Designing an antibody against a Mor domain protein

The target is a Mor transcription activator domain-containing protein from Campylobacterales, or possibly one domain of it. Its sequence is: MAAVTNYDLFEELFNFIKNPDVEITDVIKEHGGSSLYIPSYKTTFRNDEICEEYKRRLGEKRLSKKLAKQYGLSEAQILLITKPLREPSLF

The site spans helices and loops that mix hydrophobic side chains with lysines and arginines. The starting antibody Fv is: VH: EVQLVQSGAEVKKPGESLKISCKGSGYNFIFFSIGWVRQMPGKGLEWMGIIMPGTSDIRYSPSFQGQVTISADKSITTAYLQWSSLKASDTAMYYCARESESPDDDVLILWGQGTLVTVSS VL: DIVMTQTPLSSPVTLGQPASISCRSSQSLVDSDGDNYLSWLQQRPGQPPRLLIYEASNRASGVPDRFSGSGAGTDFTLKISRVEAEDVGVYYCMQNFEDVETFGGGTKVEIK

All structures and binding effects described here are computed, not measured. H: and L: mark the antibody's heavy and light chains, each numbered sequentially, and unprefixed residues belong to the target. Each design modifies the best so far, called the working design.

Suppose H:G26K/H:N28Q/H:T55M were present. Would predicted binding be poorer? Yes, far poorer. Originally H:G26 grazes P88, H:N28 hydrogen-bonds to the backbone of L85 and R86, and H:T55 rests against L58. The variant cannot be placed reliably on the target, so contacts cannot explain the loss.

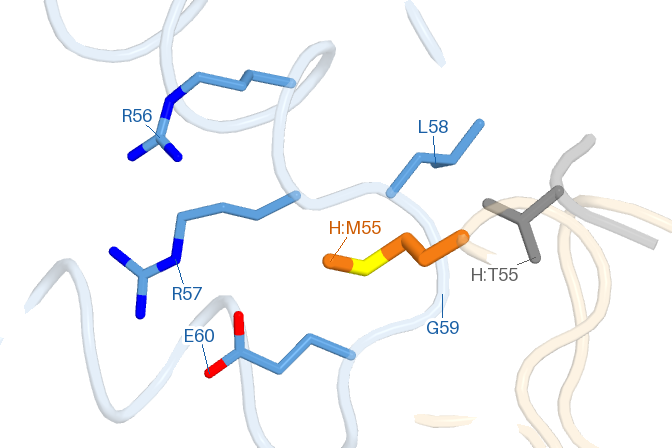
H:T55M near target residues R56 to E60, with the old side chain gray, the new one orange and the target's residues blue. Dashes in these pictures mark polar contacts in a single prediction; the discussion ignores those that don't recur across predictions.

How would H:M52Q change the interaction? It is predicted to strengthen it, and it enters the working design. Methionine lies against L58 and G59, whereas glutamine keeps only L58. A polar tip of similar reach may suit this loop better, though the contacts alone do not explain the gain.

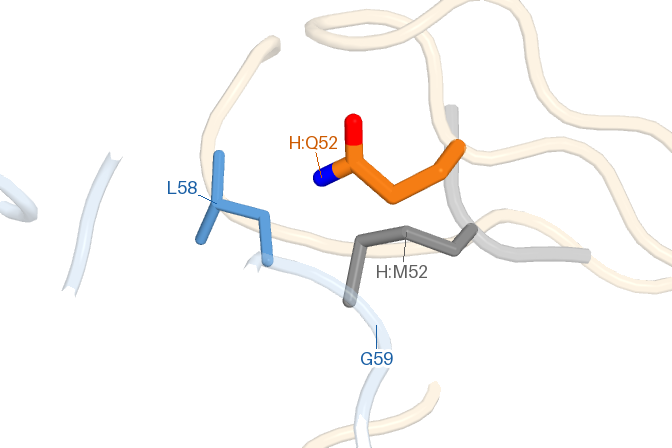
H:M52Q beside L58 and G59.

Is H:Q52N/L:Y37Q a stronger or weaker binder than the working design? Weaker, by prediction. The shorter H:N52 only skims L58 and G59, while L:Q37 keeps the tyrosine's contact with R62. Lost packing may outweigh the contacts gained elsewhere, including a salt bridge from L:E55 to K65.

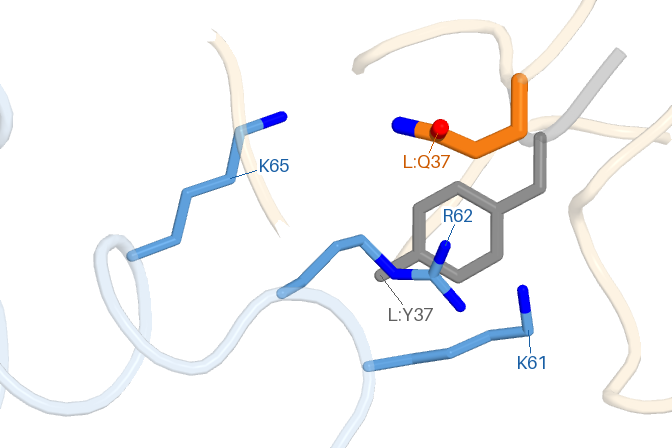
L:Y37Q with K61, R62 and K65.

Suppose the antibody carried H:S33W/H:E101D/L:F97L. Would it be a poorer binder? No, it is modelled as a better one, and all three substitutions are kept. H:W33 reaches G59, where serine had no steady contact, and L:L97 replaces a glancing touch on K61 with a backbone hydrogen bond to R62. H:D101 gives up the glutamate's hold on K61 and the R62 backbone. Salt bridges also shift: L:D31 moves from K65 to R62, L:E55 picks up K65, and L:E101 releases K61. No single substitution can be credited.

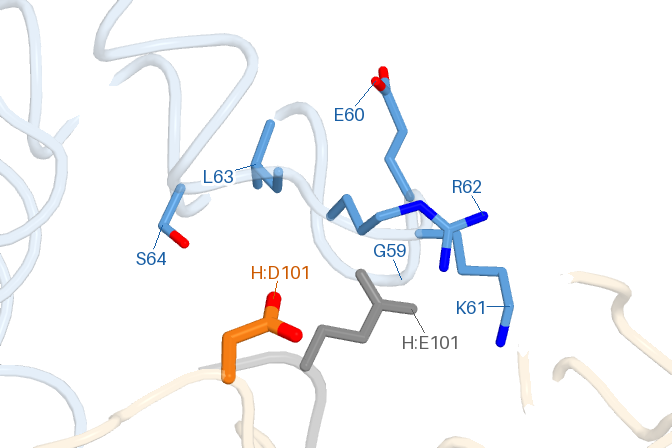
H:E101D beside the stretch from G59 to S64.

How would H:W33L/H:T55W/H:D104W affect the interaction? It would greatly weaken predicted binding. The antibody changes pose: heavy position 33 moves from G59 to E75, A76 and L79, position 55 from L58 to L80 and K83, and position 104 from the edge of K83 to K69. The redistributed bulk may not fit the earlier arrangement.

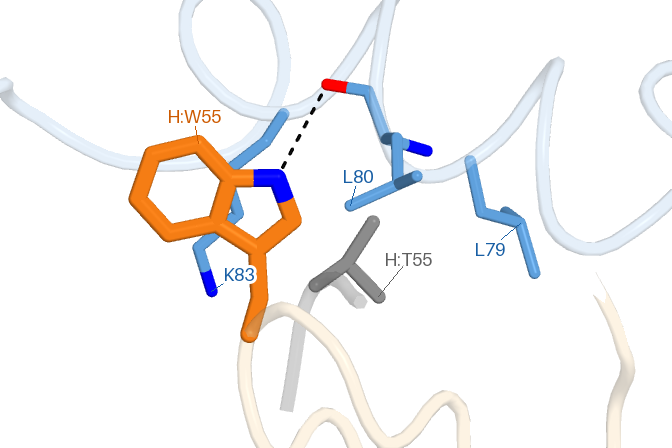
H:T55W with L79, L80 and K83, the old binder laid onto the new pose.

Does H:N28T/L:D31Y/L:E98Q bind more strongly or more weakly than the working design? More weakly, as computed. H:T28 keeps the asparagine's backbone partners and adds E87, and light position 98 still only grazes K61. L:Y31 leans on R62 but cannot replace the aspartate's salt bridge, a plausible cost that this design does not isolate.

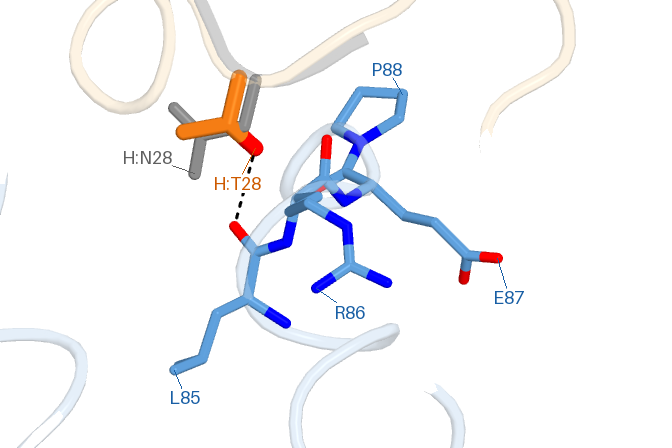
H:N28T with L85, R86, E87 and P88.

Suppose H:F31Q were present. Would predicted binding suffer? Yes, it would. Phenylalanine touches Y54, K55, L58, L85 and R86, while glutamine retains only the last two. The broad ring probably covers this largely nonpolar patch as an amide cannot, and a new hydrogen bond from H:W33 to G59 does not compensate.

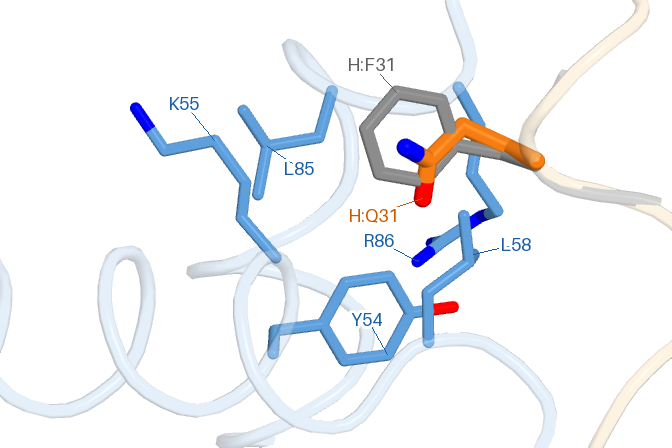
H:F31Q among Y54, K55, L58, L85 and R86.

What would H:Q52N alone do to the interaction? It is expected to weaken it. Packing against L58 dwindles to a faint touch on L58 and G59. Asparagine has the same amide on a chain one carbon shorter, so reach appears to matter here.

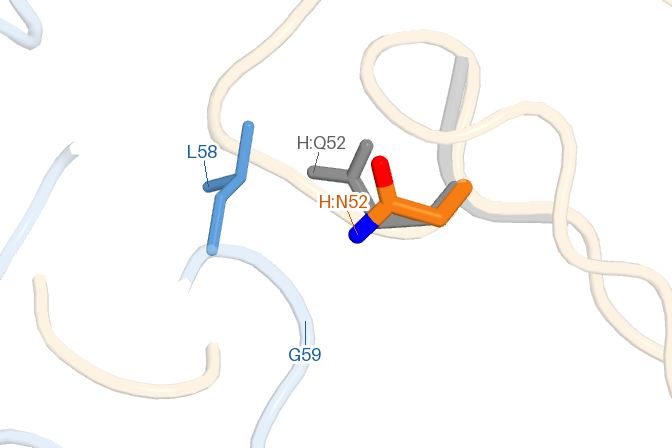
H:Q52N beside L58 and G59.

Is L:E101R a stronger or weaker binder than the working design? The prediction is weaker. Glutamate brushes K61, whereas arginine finds no steady partner, and the backbone hydrogen bond of L:L97 moves from R62 to K61. A positive charge is probably unwelcome beside this basic loop.

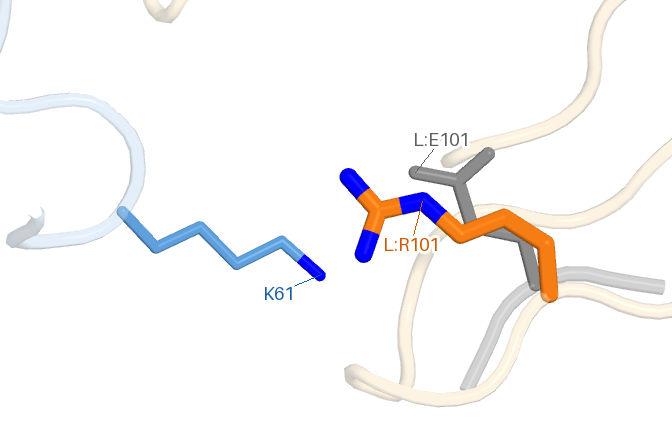
L:E101R near K61.

Suppose L:N96H were introduced. Would the binder be poorer? No, it is predicted to be about as good, and the working design stays unchanged. Asparagine has backbone hydrogen bonds with K61 and R62, and histidine keeps the latter, suggesting that the K61 bond is dispensable.

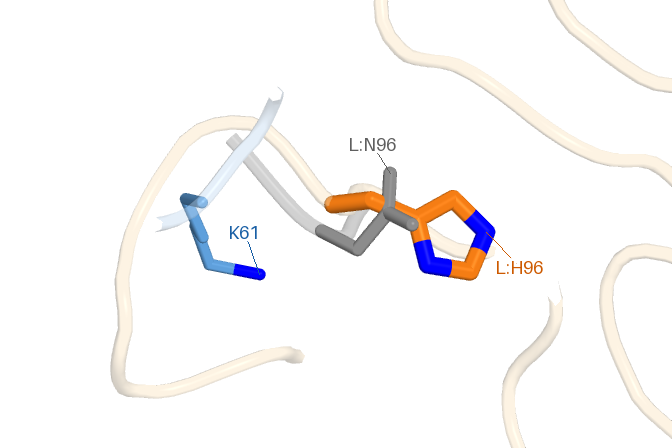
L:N96H near K61.

How would H:D101E/H:D104L change the interaction? It would strengthen modelled binding, and both substitutions are carried forward. Each aspartate makes only marginal contact. The restored H:E101 now hydrogen-bonds to Y54, S64 and the backbone of L63 and S64, despite the like charge of E75 nearby, and H:L104 rests against E75. Elsewhere, H:S102 hydrogen-bonds to E75, H:W33 does so to the G59 backbone, and H:D105 meets L79. Longer reach and one less acid near E75 could both contribute.

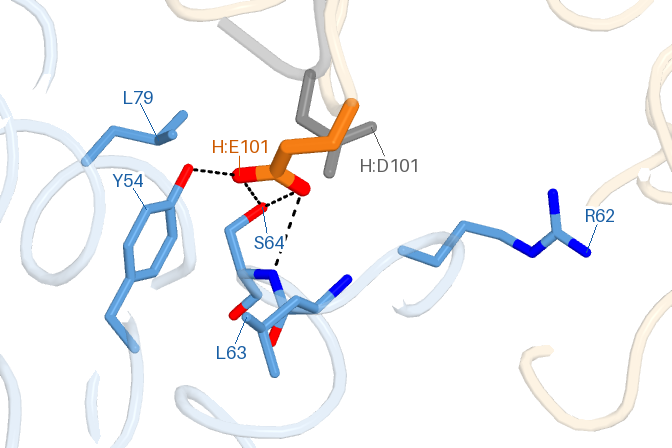
H:D101E with Y54, R62, L63, S64 and L79.

Is H:S102F/H:L104N/L:Y37Q stronger or weaker than the working design? Its computed binding is weaker. H:F102 trades the serine's hydrogen bond to E75 for wider packing against Y54, S64, I78 and L79. H:N104 loosens the contact with E75, and L:Q37 loses the tyrosine's hydrogen bond to K65. H:E101 also loses its bonds to Y54 and S64, perhaps because the new ring crowds it.

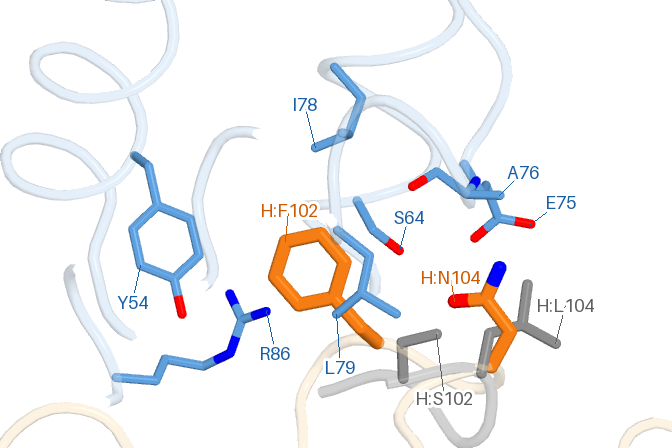
H:S102F/H:L104N with Y54, S64, E75, A76, I78, L79 and R86.

Suppose H:E101D/L:E98D were present. Would binding be poorer? No, it is predicted to stay about the same, and the pair is not adopted. H:D101 loses Y54 but hydrogen-bonds to S64 and the backbone from R62 to S64, while light position 98 still just brushes K61. H:W33 loses its hydrogen bond to G59. Either acid seems serviceable at heavy position 101, hinting that H:L104 matters in the earlier gain.

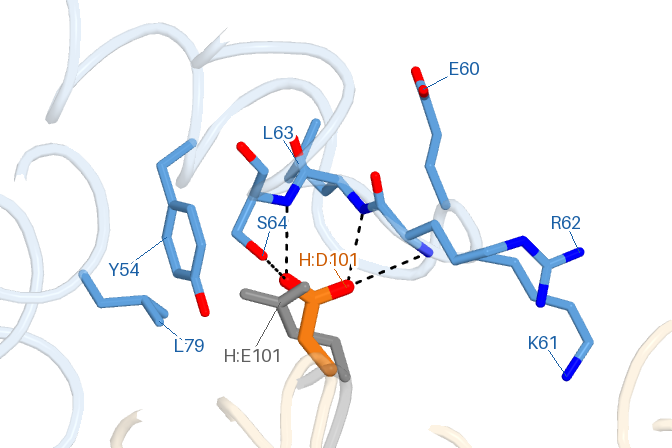
H:E101D with Y54, L79 and the stretch from E60 to S64.

How would H:Y27M/H:E101S alter the interaction? It is predicted to weaken it greatly. Heavy position 27 skims R86 and P88 either way, but H:S101 keeps none of the glutamate's hydrogen bonds. The bonds from H:W33 to G59 and from L:D33 and L:Y37 to K65 also vanish. Losing the acid is the likelier cause, though it is not tested alone.

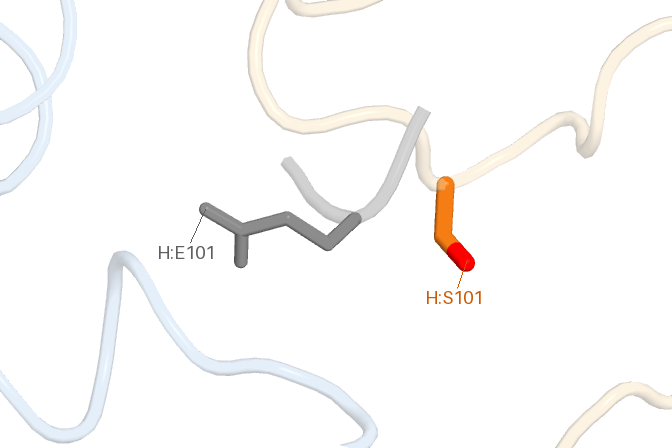
H:E101S, the old binder laid onto the new pose, with no target residue close enough to draw.

Is H:W33E/H:L104P a stronger or weaker binder than the working design? Far weaker, by prediction. H:E33 hardly reaches G59, losing the tryptophan's packing and hydrogen bond, and H:P104 loses the leucine's contact with E75. H:T55 also leaves L58, and H:E101 loses its bonds to Y54 and L63. Removing the ring and constraining the loop with proline may both hurt.

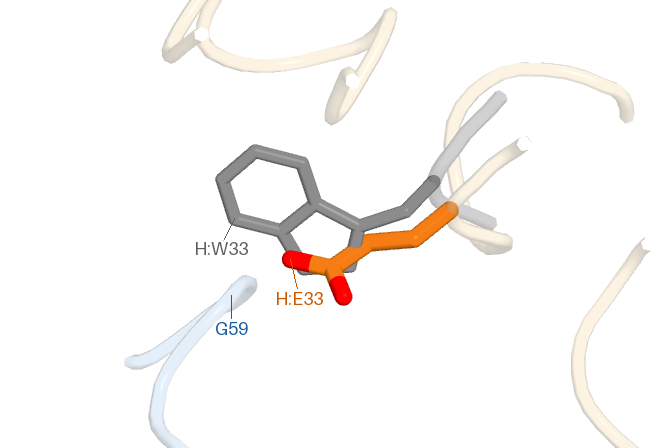
H:W33E beside G59.

The best design overall carries H:S33W/H:M52Q/H:D104L/L:F97L, with H:E101 back as it began. It is predicted to bind far better than the start, with moderate confidence in the modelled interface. Its sequence is: VH: EVQLVQSGAEVKKPGESLKISCKGSGYNFIFFWIGWVRQMPGKGLEWMGIIQPGTSDIRYSPSFQGQVTISADKSITTAYLQWSSLKASDTAMYYCARESESPLDDVLILWGQGTLVTVSS VL: DIVMTQTPLSSPVTLGQPASISCRSSQSLVDSDGDNYLSWLQQRPGQPPRLLIYEASNRASGVPDRFSGSGAGTDFTLKISRVEAEDVGVYYCMQNLEDVETFGGGTKVEIK

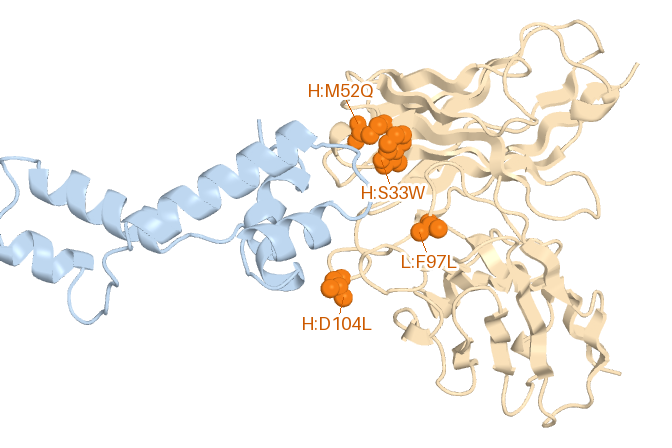
The whole final complex, target pale blue and binder pale orange, with side chains that differ from the start as orange spheres.

Against this target, the predictions favor a heavy chain with aromatic rings at H:F31, covering the patch around Y54, L58 and L85, and probably at H:W33, against G59. They favor glutamine's length and polarity at H:Q52 beside L58, and they retain H:N28 along the backbone of L85 and R86. Designs with several substitutions also point to an acid at heavy position 101 for hydrogen bonds around S64, a small polar H:S102, and leucine at H:L104 against E75.

On the light chain, they favor acids facing the target's positive charges: L:D31 at R62, and L:D33, L:D35 and L:E55 at K65, with L:Y37 touching both. They argue against shortening H:Q52, replacing the H:F31 ring with an amide, or putting arginine near K61. With less certainty about the individual cause, they also discourage tryptophan at heavy positions 55 and 104, phenylalanine at 102 and proline at 104.